The binder covers a largely hydrophobic stretch of a retroviral-type aspartyl protease from Chloroflexota, formed by several strands and their adjoining loops. It is a nanobody, and starts out meeting this surface with CDR2 and CDR3.

Target sequence: MGTFTVSLTVGNLETGATETVNALVDTGATYSMIPASVLERIGITPTRSRRLRIASGERVERQTALAFFETEGYEGEARVVFGPEGLYLLGATALEDMLLVVDPVSKRLVPEESLLT

Starting nanobody: QVQLQESGGGLVQAGGSLRLSCAASGSSSPFALMGWYRQAPGKQRELVAVIYNGYTNYADSVKGRFTISRDNAKNTVYLQMDSLRPEDTAVYYCNAADDLLGPPEYWGQGTQVTVSS

Backbone model:
């Protein structure tokens, strides 16, 4: 199984403030997760709590917001979870909105267009 | 009850090595996220390293010198610290969470690391 990281720009949809981070591409995560300190630094405040299912099956509430995402010139808007320090995840909903998919052989993000029939 | 106990701290000369251990008790399963933080007197606690599945991430100041690892059978996380410098002097804290989205993080009591020049 190949895991890989990408340079990811996360942004405040209202102000345009951004920060670029190195994020783990994790298609098993529904939402992207960015440290709360980073989101707060660019002025993103929580807009909705979501009840999310953890591995035990228990549901927990987590703070989330909508954010701008960009990697390799591809852009999107998606919900992001306010997460712990040191962990940067680029999740499935952000990838879908950016129209990107994982190529597991090359360990790269490629345009979804390559999969259309 | 989950309890984290750090060990392996001490006094070491610059250029030396130490291996920190953090044993978890009161949990029947491995934590999803484990990590190490440190705090020097008069400074804020800072991230040193995290481990999530096979993904590891380090503070820039310790990359190439410190290695985080874990032993799920012993429910223990390690920090191998090589090429120690006086600025690595701090209290080192272990941190764990059941899930990235899970309930409050658990913290150990800390172990002192002192690096003399």
């Amino acid at each position: 199984m190949g895991t890989f990281t990408v340079s990811l720009t996360v942004g405040n949809l209202e102000t345009g403030a951004t920060e670029t981070v190195n994020a783990l591409v994790d298609t098993g995560a529904t939402y992207s997760m960015i440290p709360a300190s980073v989101l707060e630094r660019i002025g993103i405040t929580p807009t909705r709590s979501r009840r999310l299912r953890i591995a035990s099956g228990e549901r927990v509430e987590r703070q989330t917001a909508l954010a701008f995402f960009e990697t390799e010139g591809y852009e999107g808007e998606a919900r992001v979870v306010f997460g712990p320090e040191g962990l940067y995840l680029l999740g499935a909903t952000a990838l879908e909105d950016m129209l990107l998919v994982v190529d597991p052989v090359s360990k790269r993000l490629v345009p979804e267009e390559s999969l259309l029939t | 009850q989950v309890q984290l106990q750090e060990s392996g701290g001490g006094l070491v000369q610059a250029g030396g090595s130490l291996r920190l251990s953090c044993a978890a008790s009161g949990s029947s399963s491995p934590f999803a996220l484990m990590g190490w933080y440190r705090q020097a007197p008069g400074k804020q606690r800072e991230l040193v390293a995290v481990i999530y599945n096979g993904y590891t991430n380090y503070a820039d100041s310790v990359k190439g010198r410190f290695t985080i690892s874990r032993d799920n059978a012993k429910n223990t996380v390690y920090l191998q610290m090589d090429s120690l410098r006086p600025e690595d002097t701090a209290v080192y804290y272990c941190n764990a969470a059941d899930d990235l989205l899970g309930p409050p993080e658990y913290w150990g009591q800390g172990t002192q690391v002192t690096v003399s020049s």

Residues are numbered sequentially along each chain, not by an antibody scheme, and all mutations are in the binder. Every structure and binding effect here is a computational prediction, with no experimental measurement behind it.

## Y52D/L101F/E105D

The binder's Tyr52 rests on target Leu87, and Glu105 has no stable contact. Its Leu101 lies against target Met33, Leu52 and Val81, with a backbone hydrogen bond to Arg62. Predicted binding deteriorates sharply after these mutations. No reliable pose emerges, though placing a charge beside a leucine is plausibly costly.

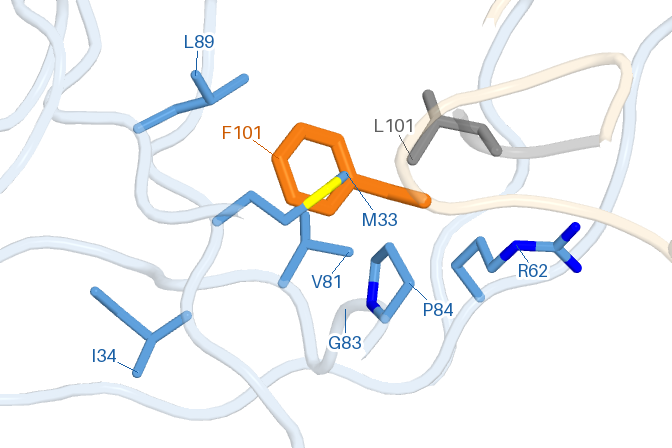
L101F, overlaid on the earlier pose near target Met33, Arg62 and Val81, with the old side chain gray, the new one orange and target residues blue. Each close-up shows one of several predicted models, with close polar atoms joined by dashes; a bond that most other predictions lack is treated as absent in the text.

## Y52T/L101N

The same two hydrophobic contact residues become small and polar. The binder is now predicted to bind much less readily. Its placement is uncertain, but lost nonpolar packing is a reasonable guess.

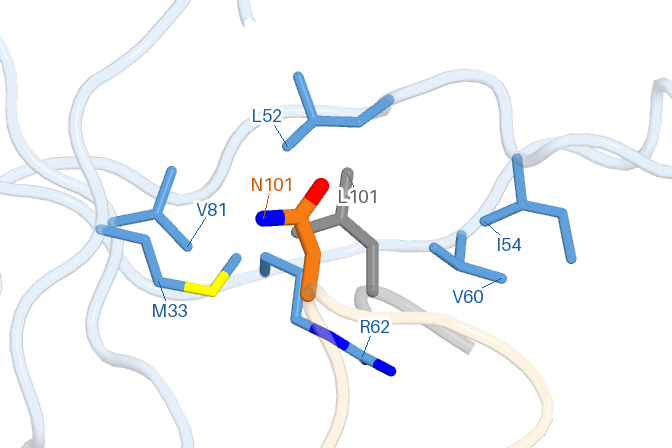
L101N, overlaid on the earlier pose near target Met33, Leu52 and Val81.

## Y52F/L101V/E105I

Here Tyr52 loses its hydroxyl, Leu101 shortens and the noncontacting Glu105 turns hydrophobic. What this does is reduce predicted binding. The pose is again unresolved, so hydrophobicity alone seems insufficient.

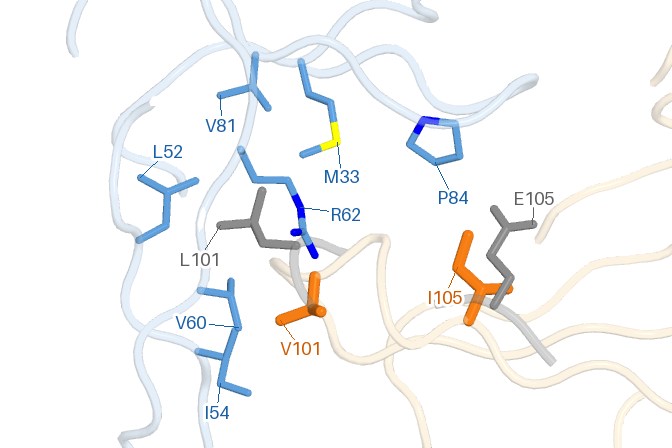
L101V and E105I, with target Met33, Leu52, Val81 and Pro84.

## Y52S/Y55F

Both CDR2 tyrosines touch target Leu87, and Tyr55 also meets Leu24. With this pair, predicted binding gets much worse. There is no dependable pose from which to apportion the loss.

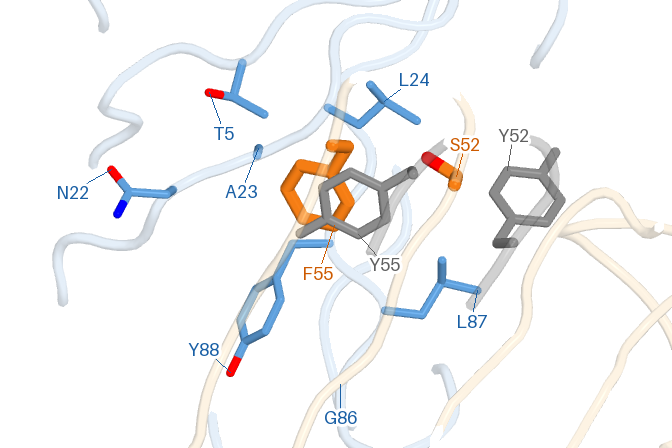
Y52S and Y55F, with target Leu24, Gly86 and Leu87.

## L33W/Y52F/L100Y

The binder's Leu33 grazes target Pro84, Tyr52 meets target Leu87, and Leu100 sits against target Met33, Leu87 and Leu89. Relative to the current lead, still the starting design, this is a far poorer predicted binder. The larger rings may crowd the interface, but the pose is too uncertain to tell.

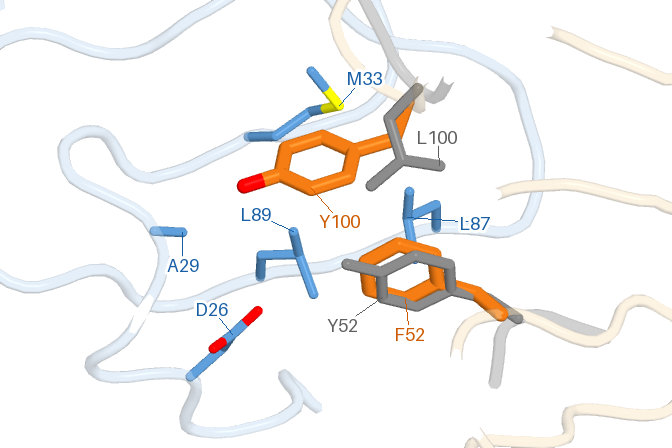
L100Y and Y52F, with target Met33, Leu87 and Leu89.

## P103W

Pro103 in CDR3 only brushes target Ile54 and Arg62. Introduced into the current lead, P103W produces a predicted gain in binding and is carried forward. Trp103 lies against target Pro84 and makes a backbone hydrogen bond to Arg62, although the binder's Leu100 loses target Met33. The broad indole probably covers surface that proline cannot reach.

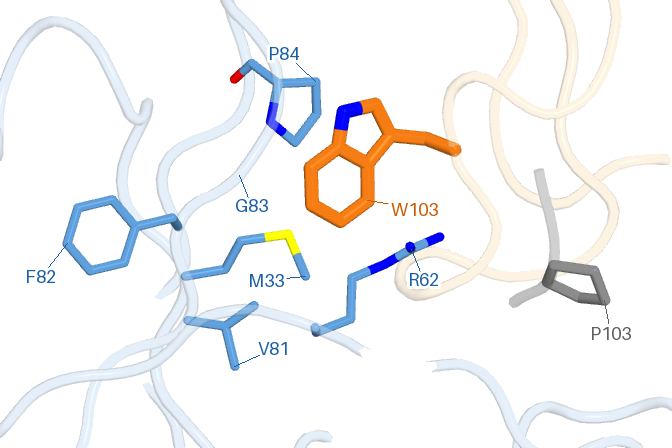
P103W, with the old binder overlaid on the new pose, near target Arg62 and Pro84.

## L100M/G102L

The binder's Leu100 now touches target Leu87 and Leu89, while Gly102 skims target Ile54 and Arg62. Predicted binding improves, and this variant becomes the current lead. Met100 recovers target Met33, Leu102 settles against target Ile54, and the neighbouring Leu101 gains target Ile54 and Val60. Fuller hydrophobic coverage is the likely reason, though neither mutation is tested alone.

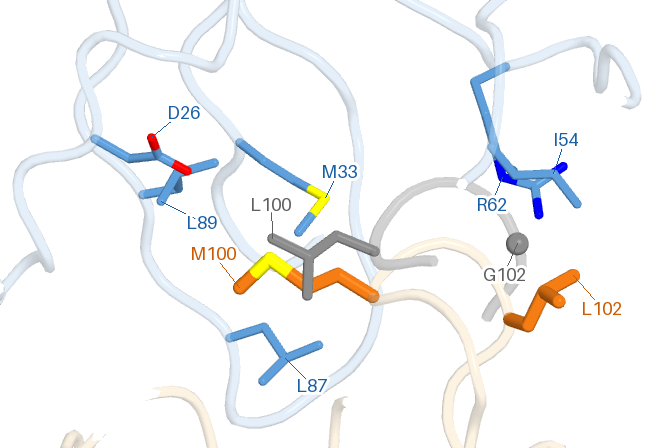
L100M and G102L, with target Met33, Ile54, Leu87 and Leu89.

## Y52N/L101F

Tyr52 currently spans target Leu24 and Leu87, while Leu101 contacts target Leu52, Ile54, Val60 and Arg62. The variant is predicted to bind much less readily. Asn52 hardly reaches target Leu24, and Phe101 trades packing with target Val60 and Arg62 for Met33, keeping the backbone bond. Losing the CDR2 ring may matter, as may the altered CDR3 fit.

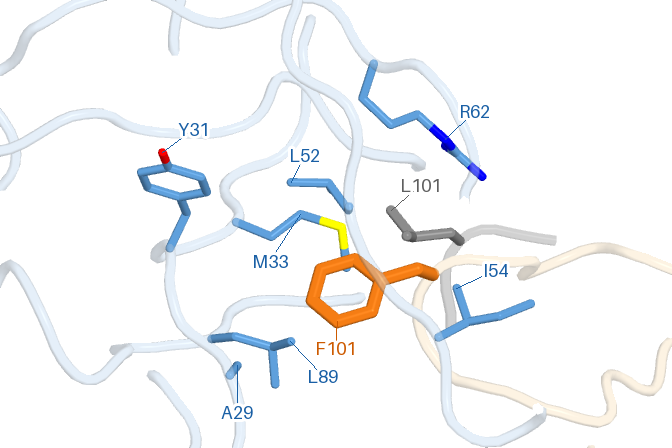
L101F, with target Met33, Leu52, Ile54 and Arg62.

## N53E/D98A/D99P

The binder's Asn53 touches target Thr3 and Asp98 grazes target Ala55. Asp99 leans on target Ile54 and hydrogen-bonds to the Ala55 backbone. Together the mutations reduce predicted binding. The pose shifts and none of the replacements holds a contact, so losing the Asp99 anchor plausibly contributes.

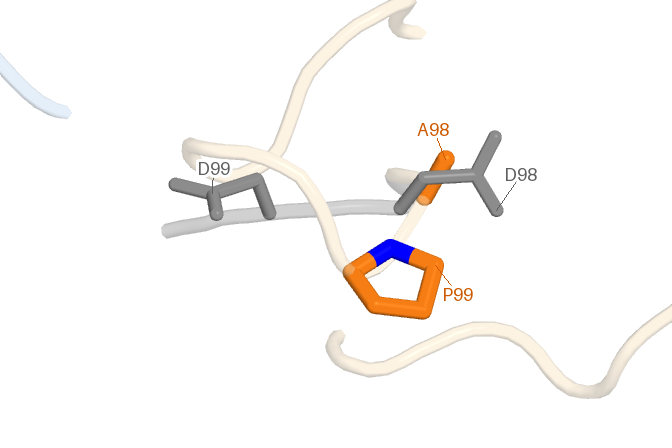
D98A and D99P, with the old binder overlaid on the new pose and no target residue near enough to draw.

## Y52F/D99E/L101V

These conservative swaps affect Tyr52 over target Leu24 and Leu87, Asp99 at target Ala55, and Leu101 in the patch around target Ile54. Predicted binding gets much worse, and the pose moves. Phe52 adds target Leu89, but Glu99 lacks the hydrogen bond, and Val101 retains only target Leu52 and the Arg62 backbone bond. Side-chain length probably matters in CDR3.

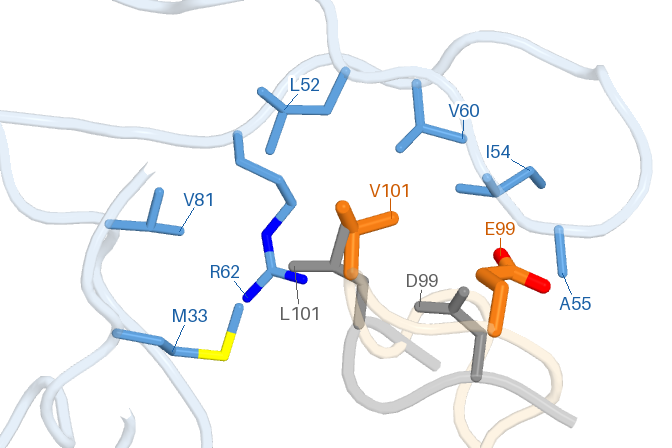
D99E and L101V, with target Leu52, Ile54, Ala55 and Arg62.

## L33N/V50L/L102M

The binder's Leu33 and Val50 both meet target Leu87, Val50 also touches target Gly86, and Leu102 rests on target Ile54. Against the current lead, this is a far poorer predicted binder. Met102 adds target Val60, but Asn33 disengages and Leu50 makes only glancing contact. A looser grip around target Leu87 is a likely cause.

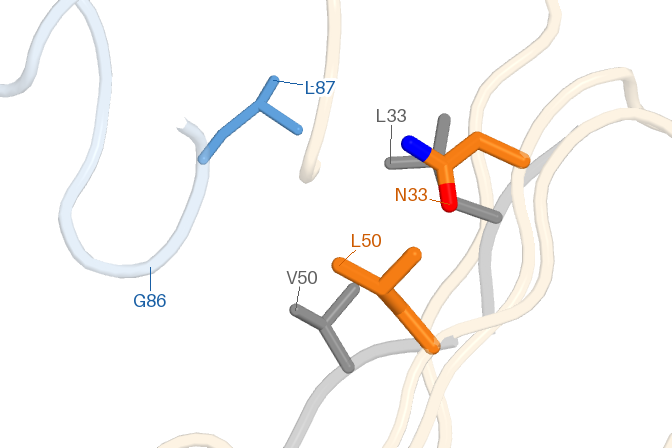
L33N and V50L, with target Gly86 and Leu87.

## S28K/G54D/M100V

The binder's Ser28 and Gly54 have no lasting contacts, while Met100 lies against target Met33, Leu87 and Leu89. The mutations produce a predicted gain in binding, and all enter the current lead. Val100 keeps the same partners, Asp54 grazes target Thr3 and Lys28 stays free. The binder's Tyr55 gains a hydrogen bond to the target Gly86 backbone, which may help, but no single mutation can take the credit.

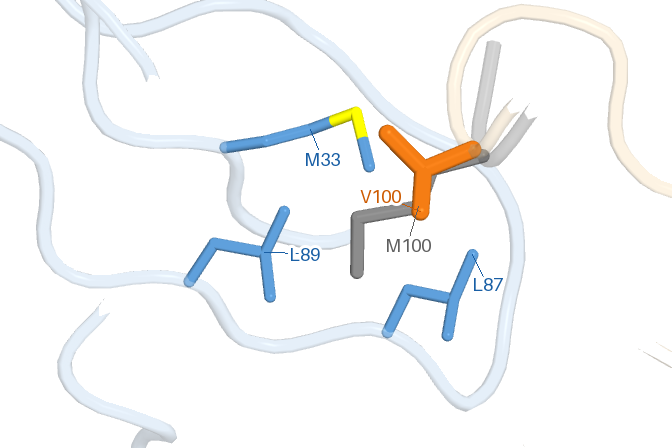
M100V, with target Met33, Leu87 and Leu89.

## S29T/A97Y

Neither Ser29 nor Ala97 of the binder holds a target contact. Predicted binding deteriorates sharply. Thr29 stays free and Tyr97 just reaches target Pro84. Elsewhere, the CDR2 tyrosines gain target Leu87, but Val50 loses it, Tyr55 loses its hydrogen bond and Val100 leaves target Met33.

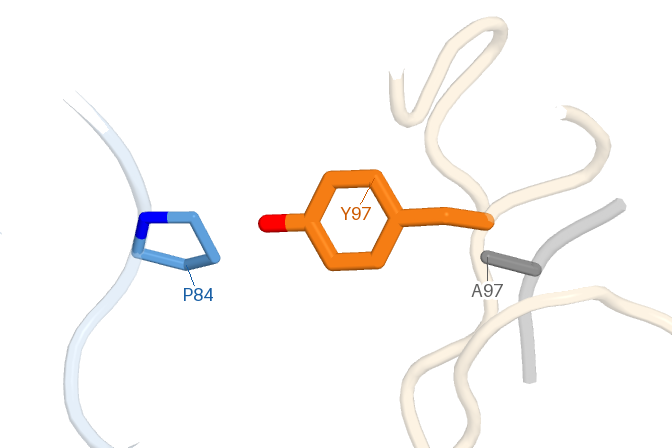
A97Y, with target Pro84.

## A97Y

The noncontacting Ala97 now changes alone. The binder is predicted to bind much less readily, with the same rearranged contacts, so this mutation suffices for the loss. A bulky ring at the base of CDR3 probably disturbs how the loops sit.

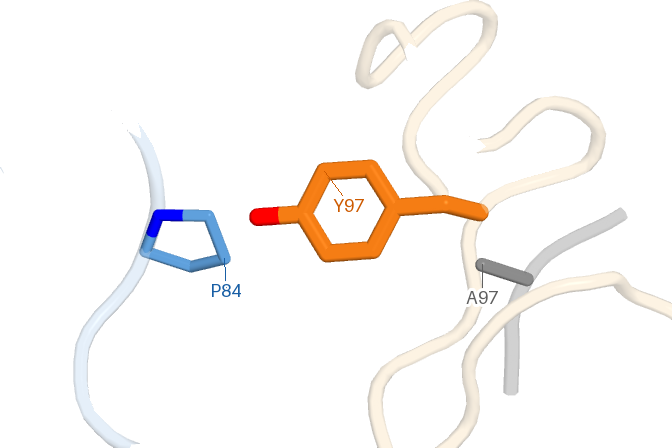
A97Y on its own, with target Pro84.

## Y55Q/N57Y/W103V

Tyr55 covers target Thr5 and Leu24, and both it and Asn57 hydrogen-bond to the target Gly86 backbone. Trp103 now contacts target Pro84 and Leu87. The combination greatly reduces predicted binding. Gln55 keeps its packing, Tyr57 meets target Gly86 and Tyr88, and Val103 moves to target Ile54 and Val60. Both hydrogen bonds disappear along with the indole contacts, and either loss could matter.

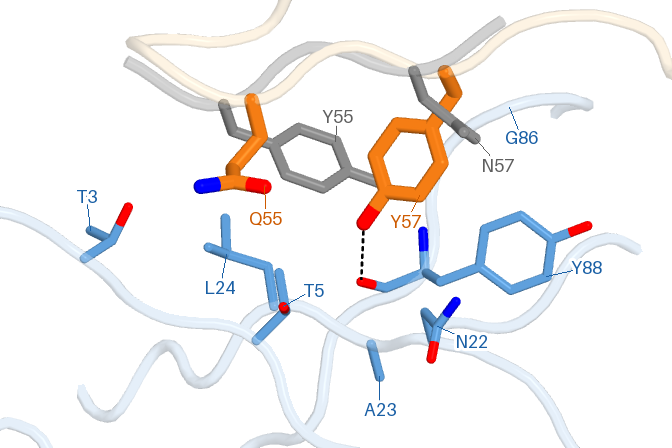
Y55Q and N57Y, with target Thr5, Leu24, Gly86 and Tyr88.

## W103P

Trp103, against target Pro84 and Leu87, reverts to proline. Predicted binding gets worse. Pro103 makes no stable contact, and the binder's Leu33 and Val50 both lose target Leu87, suggesting that the indole also steadies the surrounding interface.

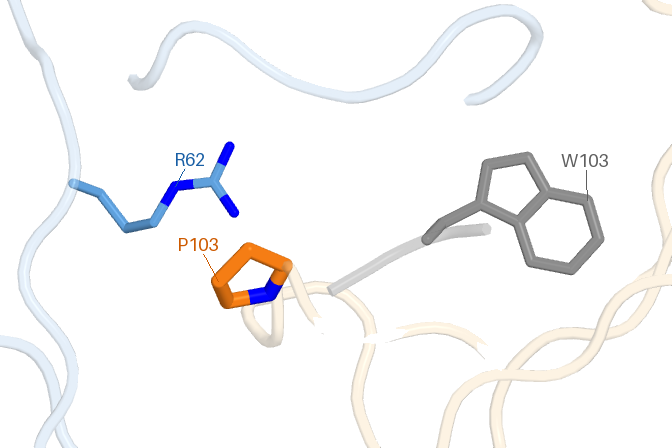
W103P, with the old binder overlaid on the new pose, near target Arg62.

## N53K/A97Y

In the current lead, neither Asn53 nor Ala97 engages the target steadily. The pair makes a far poorer predicted binder. Lys53 forms a salt bridge with target Asp26, but Tyr55 again loses its hydrogen bond. The bridge evidently cannot offset Tyr97, and its own value remains unknown.

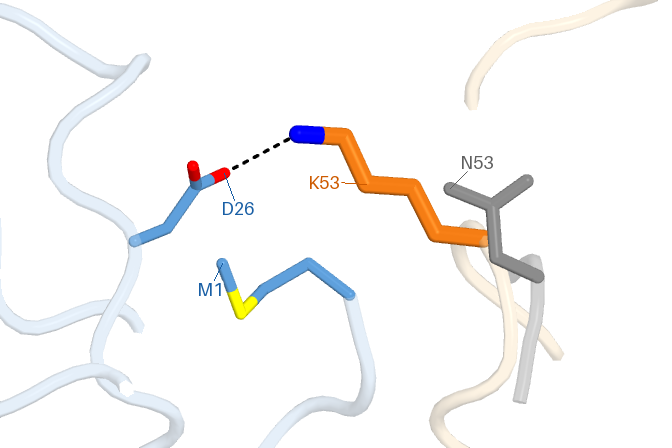
N53K, with target Met1 and Asp26.

## What the target asks of a binder

The best design carries S28K/G54D/L100V/G102L/P103W relative to the start. It has a confidently modelled interface and is predicted to bind far better.

Final nanobody: QVQLQESGGGLVQAGGSLRLSCAASGSKSPFALMGWYRQAPGKQRELVAVIYNDYTNYADSVKGRFTISRDNAKNTVYLQMDSLRPEDTAVYYCNAADDVLLWPEYWGQGTQVTVSS

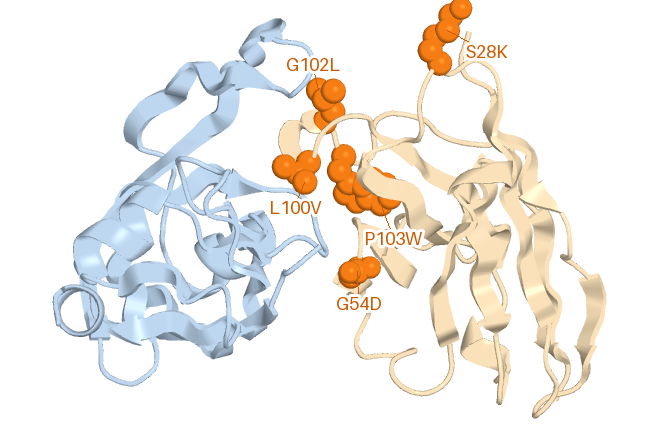
The final complex, with the target pale blue, the binder pale orange and the mutated side chains as orange spheres.

The predictions favor a hydrophobic CDR3, with Val100 against target Met33, Leu87 and Leu89, Leu101 against target Leu52, Ile54 and Val60, and Leu102 against target Ile54. Trp103, covering target Pro84 and Leu87, has the clearest individual support. The binder's Leu33 and Val50 complete the packing around target Leu87, while Tyr52 and Tyr55 cover target Leu24.

Hydrogen bonds appear to set the register, running from the binder's Tyr55 and Asn57 to the target Gly86 backbone, from Asp99 to the target Ala55 backbone, and from the Leu101 backbone to target Arg62.

The predictions argue against tyrosine at binder position 97 and proline at 103. Every variant replacing Tyr52, Tyr55, Asp99 or Leu101 also fares worse, though always alongside other mutations, so these are best kept without assuming that each is indispensable.